Mutating a minibinder against a Wzt C-terminal domain protein

The target is a Wzt C-terminal domain-containing protein from Anaerolineae.

Target sequence: MDKKTDGLSFDPSEPLHQFRAFFEEPGEDAAAPEEVRVERLLLTPLDGGRLLDVEVHLTRFRFRPHVIVLVLNEAGEEVASVDVIEPVLPHLSFTLHLPPPHQGRYTLRAEVLYPTPEHMPKTPAEQRLSRGELKPLPPMRVVHRVEEAFEV

Starting minibinder sequence: MSLLELALRFLRRRPDRKRRVKILRPFPAPDGPEPGVRRATFVVAVEEDGRHYKQIVTIEVDPDGRVRVTIRQFPADPDDRVIPLARFL

Backbone model:
Amino acid sequence: MDKKTDGLSFDPSEPLHQFRAFFEEPGEDAAAPEEVRVERLLLTPLDGGRLLDVEVHLTRFRFRPHVIVLVLNEAGEEVASVDVIEPVLPHLSFTLHLPPPHQGRYTLRAEVLYPTPEHMPKTPAEQRLSRGELKPLPPMRVVHRVEEAFEV
Amino acid sequence: MSLLELALRFLRRRPDRKRRVKILRPFPAPDGPEPGVRRATFVVAVEEDGRHYKQIVTIEVDPDGRVRVTIRQFPADPDDRVIPLARFL
């Protein structure tokens, strides 16, 4: 393999096909942005409520979404959050740290977002060419939201 | 708790999934956080279910102890050893 390590160059005749191969094509039944849903939202409080183990199971997507997960206390205040920009896999998992008091009623909210239609990439291949540049996000829209109440 | 410890807990190994995580290096942000907010950014390599990807993880803790995490993921092959992130910061 004659792999170049410059990492920042998108030569049309080289490494783009390697990146595409690691994406696995989403399949014919992969969902368009308007059809992507949070299919399961699982949570497990750990360590006496100091940690919250979260799994988000998304519809297999054609375009990689933006996913926001929030933990809200009983007063509706955000106490923890995760933004996952363009996840590679439809199953997400992570462990949140909850601040004191580590007990009470909370809401876990998961949202799936995509750019507004005028800012969407035209094809999934165009999205795959993104090299993780730290650019401001375009205007976004929520296509699906779920909430789960829990106590710790 | 340090921001590194928060990152390790956030990325916690899952016993029911084959996931390996390596924090490759921290980066200072090009601009600092708001006053009273602690922030760290890490480049993280992940191997999960036979797939490899990289992510930039930013963790912020405000004065009230609220933790906010931002993750940008991008695909990588197993032999892609370095993304020169200095050009993205």

All structures and binding outcomes described here are computed predictions, not measurements.

What happens when binder tyrosine 53 goes to phenylalanine, in the third strand, and phenylalanine 88 to isoleucine, in the tail? Predicted binding is about the same, so the starting design remains the incumbent, the best so far. Either ring at position 53 rests on target Val88, suggesting that the hydroxyl is dispensable. The pose shifts, and Ile88 loses the contact that Phe88 makes with target Gly132.

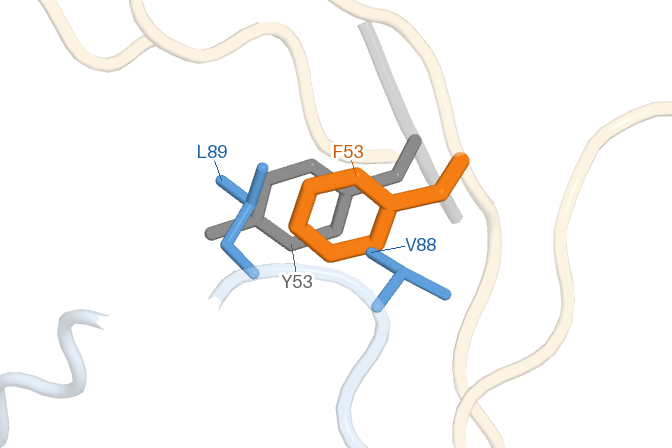
Tyrosine 53 to phenylalanine, with the old side chain in gray, the new one in orange, and target Val88 and Leu89 in blue. Throughout, dashed lines are the polar contacts of just the one model drawn; the description keeps to bonds found in a majority of the models.

What about leucine 6 to isoleucine and arginine 9 to glutamate, both in the binder's helix? This mutant is predicted to strengthen binding and becomes the incumbent. Position 6 lies against target His97 either way. Arg9 only grazes the target, whereas Glu9 forms a salt bridge with target Arg50, packs against target Leu51 and His97, and hydrogen-bonds to that histidine. The pose shifts, and binder Arg19 loses a hydrogen bond to the backbone of target Ser93. Offering a negative charge to a target arginine plausibly explains the gain, though neither mutation is tested alone.

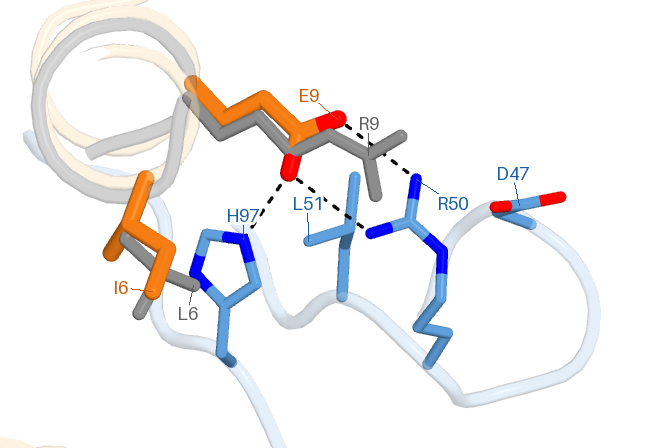
Arginine 9 to glutamate and leucine 6 to isoleucine, with target Asp47, Arg50, Leu51 and His97.

How does isoleucine 71 to leucine fare in the binder's fourth strand? The prediction hardly moves, and Ile71 stays. Both residues make backbone hydrogen bonds with target Asp83 and Ile85 and pack against target Val84, although binder Arg72 loses its bond to the backbone of target Lys135. The site seems to accept either branching of an equally sized hydrophobic side chain.

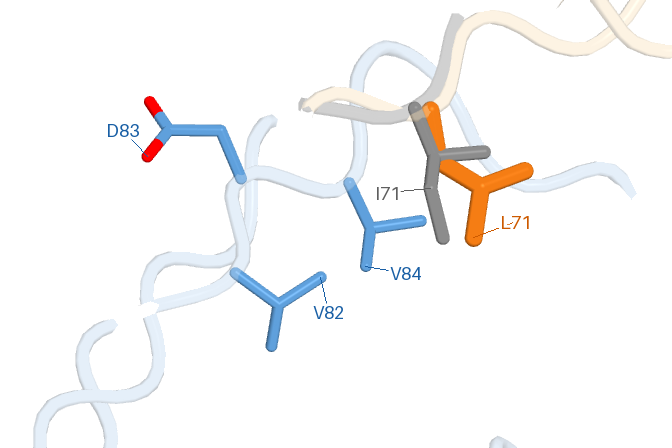
Isoleucine 71 to leucine, with target Val82, Asp83 and Val84.

What follows from two loop mutations, arginine 14 to glutamine and aspartate 77 to glutamate? The mutant is level with the incumbent in the prediction and is set aside. Neutral Gln14 gives up the salt bridges to target Asp53 and Glu55, while position 77 trades a faint contact with target Phe19 for one with target Phe22. The bridges may add little, or the shifted pose may compensate, since binder Arg66 gains a hydrogen bond to the backbone of target Glu78.

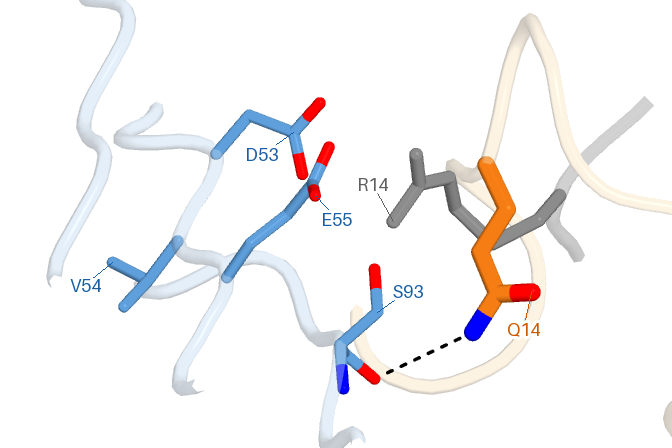
Arginine 14 to glutamine, with target Asp53, Glu55 and Ser93.

What does proline 78 to tryptophan do in the loop after the fourth strand? It is predicted to boost binding, and this mutant takes over as the incumbent. Pro78 has no stable contact in the outgoing design, but Trp78 lies against target Gly132. Glycine leaves its backbone exposed, which may suit a broad, flat ring.

The pose also shifts, so the benefit may be partly indirect. Binder Lys22 reaches target Gly7, and binder Arg66 bonds to the backbone of target Glu78. Binder Gln73 meets target Phe22 but gives up hydrogen bonds with target Ile85 and Val88, and binder Ile56 leaves target Leu134.

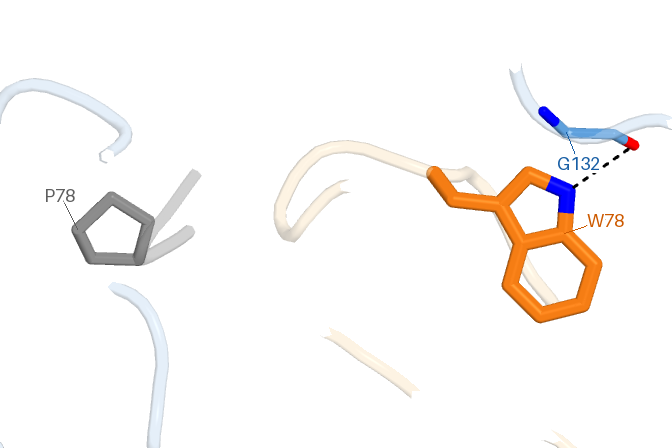
Proline 78 to tryptophan beside target Gly132, with the old binder laid onto the new pose.

How do aspartate 49 to glutamate, in a loop, and threonine 70 to isoleucine, in the fourth strand, perform together? They leave predicted binding much as it is, and neither is kept. The longer Glu49 packs against target Leu89, which Asp49 only brushes, and position 70 stays on target Asp83. Any benefit may be offset as binder Lys22, Ala45 and Gln73 lose target Gly7, Leu8 and Phe22, respectively.

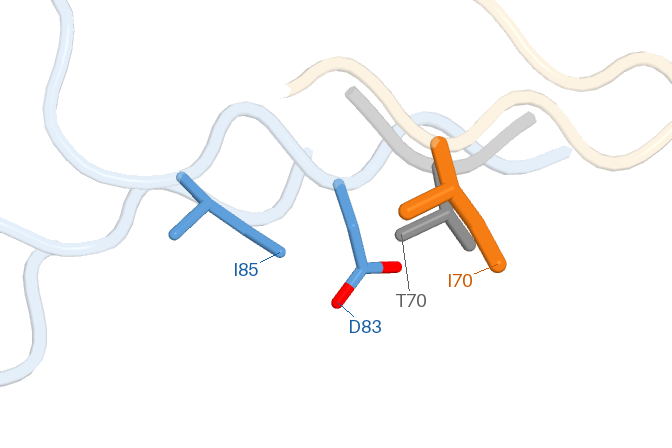
Threonine 70 to isoleucine, with target Asp83 and Ile85.

What is the effect of phenylalanine 74 to methionine, farther along the fourth strand? It is predicted to weaken binding, so Phe74 stays. The ring sits against target Gly132 and Leu134, whereas methionine turns to target Phe19. In the shifted pose, the losses include binder Tyr53 against target Val88. A rigid aromatic ring probably holds this target loop better than a flexible chain does.

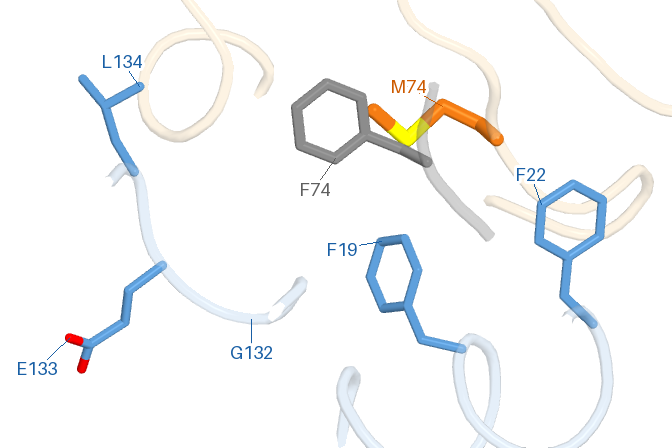
Phenylalanine 74 to methionine, with target Phe19, Phe22, Gly132 and Leu134.

What if a binder loop takes proline 30 to arginine and aspartate 31 to arginine? The prediction shows no clear change, and the incumbent stands. Neither position holds a contact before or after, so the added positive charge apparently finds no partner. Elsewhere, gains such as binder Arg14 on target Ser93 and Phe94 accompany losses such as binder Phe74 on target Leu134.

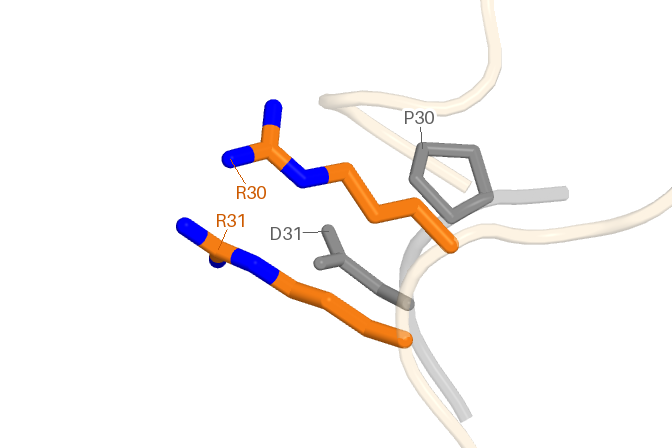
Proline 30 to arginine and aspartate 31 to arginine, with no target residue near enough to draw.

How does threonine 70 to isoleucine fare alongside proline 84 to aspartate, in the tail? The pair comes out behind in the prediction and is dropped. Ile70 keeps the contact with target Asp83, while Asp84 loses proline's light touch on target Gly132. Binder Glu9 and Gln73 part from target Leu51 and Glu86, respectively, though binder Arg87 gains target Leu134. Because Ile70 is tolerated in its earlier pairing, suspicion falls on replacing the stiff proline with a charged residue, but that mutation is not isolated.

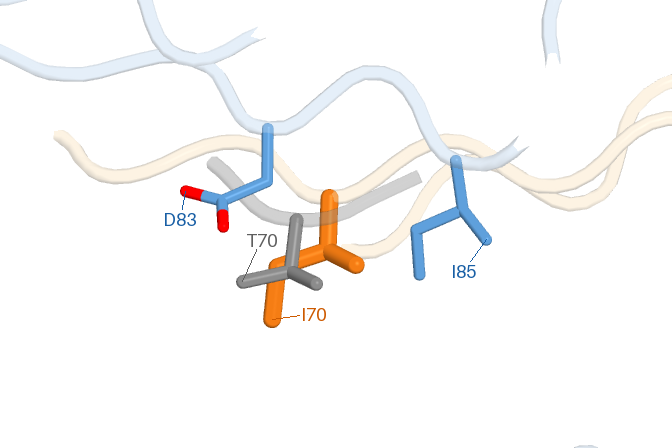
Threonine 70 to isoleucine, beside target Asp83 and Ile85.

What comes of proline 75 to leucine, just past the fourth strand? The result is a predicted loss, and Pro75 remains. Proline rests on target Phe22, and leucine additionally reaches target Phe23, Val88 and Arg128. As the pose shifts, binder Gln73 recovers its earlier hydrogen bonds, but binder Glu9 and Phe10 in the helix lose target Leu51 and Leu96. Extra local contact may therefore come at the expense of the overall fit.

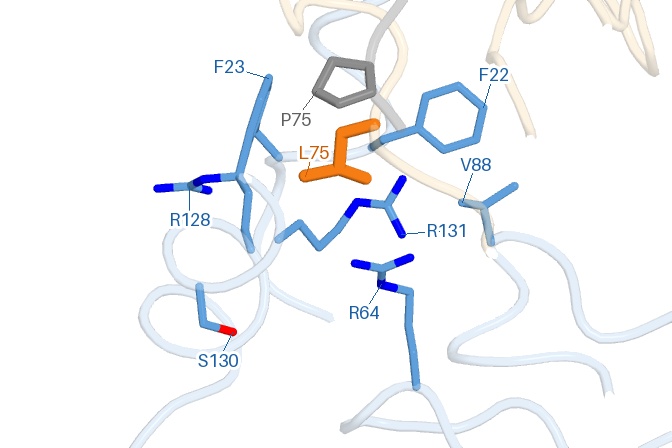
Proline 75 to leucine, with target Phe22, Phe23, Val88 and Arg128.

Where do the loop mutations proline 30 to arginine and phenylalanine 88 to tyrosine lead? Predicted binding is essentially unchanged, and neither is adopted. Position 30 again has no lasting contact. Tyr88 lies on target Leu134 as the incumbent's Phe88 does, so the added hydroxyl appears to offer little against this nonpolar side chain.

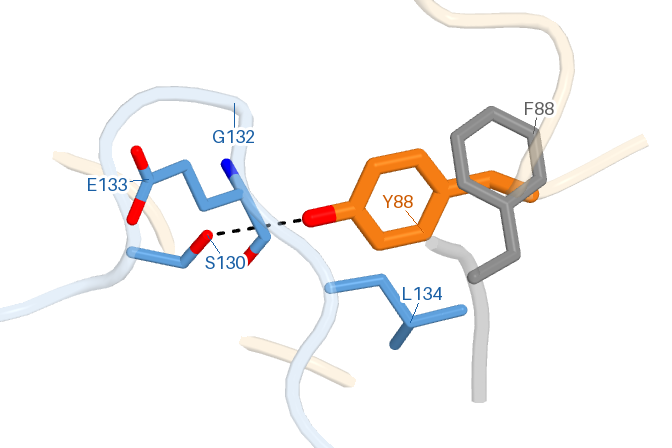
Phenylalanine 88 to tyrosine near target Gly132, Glu133 and Leu134, with the old binder laid onto the new pose.

How does arginine 51 to valine play out in the third strand? It roughly ties with the incumbent in the prediction, so Arg51 stays. Arginine forms a salt bridge with target Glu24 and packs against target Leu89, but also sits near the positive target Arg20. Valine merely skims target Val88 and Leu89. Removing an attraction and a repulsion together may leave the balance intact.

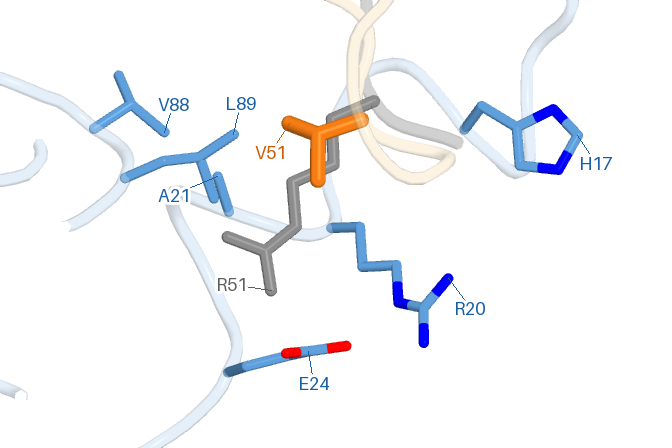
Arginine 51 to valine, with target Arg20, Glu24, Val88 and Leu89.

What happens with valine 69 to isoleucine and phenylalanine 74 to methionine, both in the fourth strand? The combination is predicted to diminish binding and is discarded. Ile69 preserves the backbone hydrogen bonds with target Ser81 and Asp83 but loses the packing against target Val82. Met74 leaves target Gly132 and Leu134 and only grazes target Phe22. Since Met74 alone is a predicted loss, it could account for this one, leaving the effect of Ile69 uncertain.

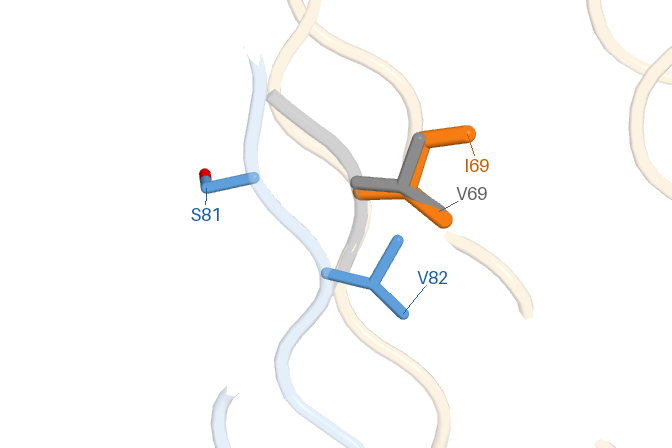
Valine 69 to isoleucine, with target Ser81 and Val82.

What about phenylalanine 88 to arginine and leucine 89 to tyrosine, at the tip of the tail? There is no clear predicted gain or loss, and the incumbent holds. Arg88 lets go of target Leu134, while Tyr89 finds target Ile85 where Leu89 has no regular partner. One aromatic contact may substitute for another, or the tip may simply matter little.

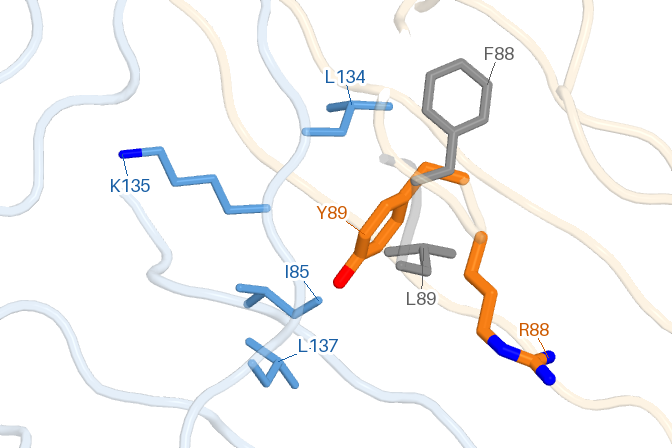
Phenylalanine 88 to arginine and leucine 89 to tyrosine near target Ile85 and Leu134, with the old binder laid onto the new pose.

How do isoleucine 6 to valine, in the helix, and aspartate 77 to asparagine, in a loop, compare with the incumbent? They come out about even in the prediction and are not carried forward. The smaller Val6 still reaches target His97. Asn77 exchanges a salt bridge with target Arg131 for packing against target Phe19, suggesting that the negative charge is optional here.

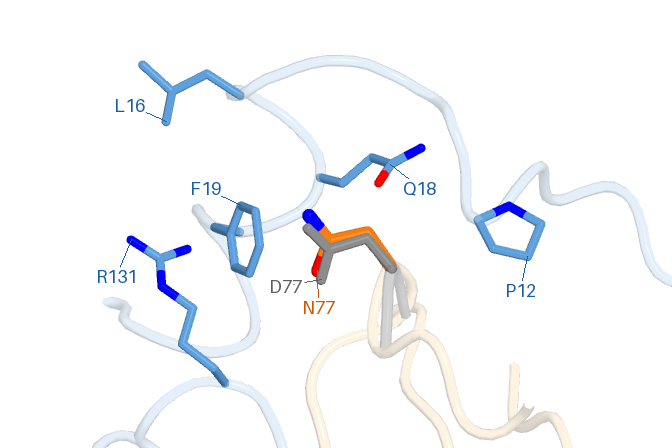
Aspartate 77 to asparagine, with target Leu16, Phe19 and Arg131.

What do isoleucine 71 to phenylalanine and glutamine 73 to asparagine do in the fourth strand? They bring a large predicted loss, and the incumbent stays. Ile71 pairs with the backbone of target Asp83 and Ile85 and rests on target Val84. Gln73 contacts target Phe22, Glu86, Pro87 and Val88 and bonds to the backbone of target Ile85. The mutant cannot be placed reliably, so there are no new contacts to explain the result. A bulky ring might disrupt the strand pairing, or the shorter amide might fall out of reach.

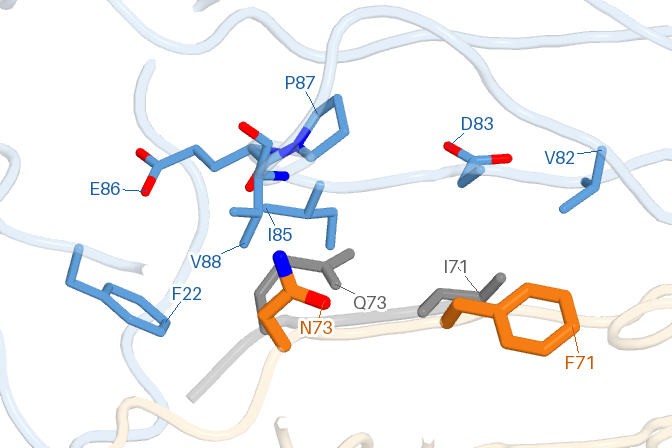
Isoleucine 71 to phenylalanine and glutamine 73 to asparagine, laid onto the incumbent's pose near target Phe22, Asp83, Ile85 and Pro87.

The best design overall carries leucine 6 to isoleucine, arginine 9 to glutamate and proline 78 to tryptophan. It comes out far ahead of the start in the prediction, with a confidently modelled interface.

Final sequence: MSLLEIALEFLRRRPDRKRRVKILRPFPAPDGPEPGVRRATFVVAVEEDGRHYKQIVTIEVDPDGRVRVTIRQFPADWDDRVIPLARFL

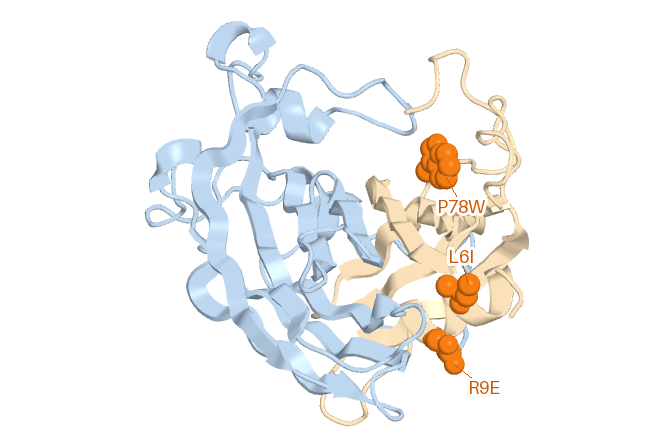
The whole final complex, with the target in pale blue, the binder in pale orange and the side chains that differ from the start as orange spheres.

The predictions favor a binder whose fourth strand pairs with target Ser81, Asp83 and Ile85 through binder Val67, Val69 and Ile71, with leucine also accepted at 71. In the helix, they favor an aliphatic residue at 6 against target His97 together with glutamate at 9 facing target Arg50, while binder Phe10, never varied, covers target Val82, Phe94 and Leu96. Around target Gly132 and Leu134, they favor aromatic rings at binder positions 74 and 78, with binder Pro75 resting on target Phe22.

They disfavor methionine at binder position 74, leucine at 75, possibly aspartate at 84, and above all phenylalanine at 71 combined with asparagine at 73. Binder positions 14, 30, 31, 49, 51, 53, 77, 88 and 89 tolerate the mutations tried, so a salt bridge or extra contact there need not improve predicted binding.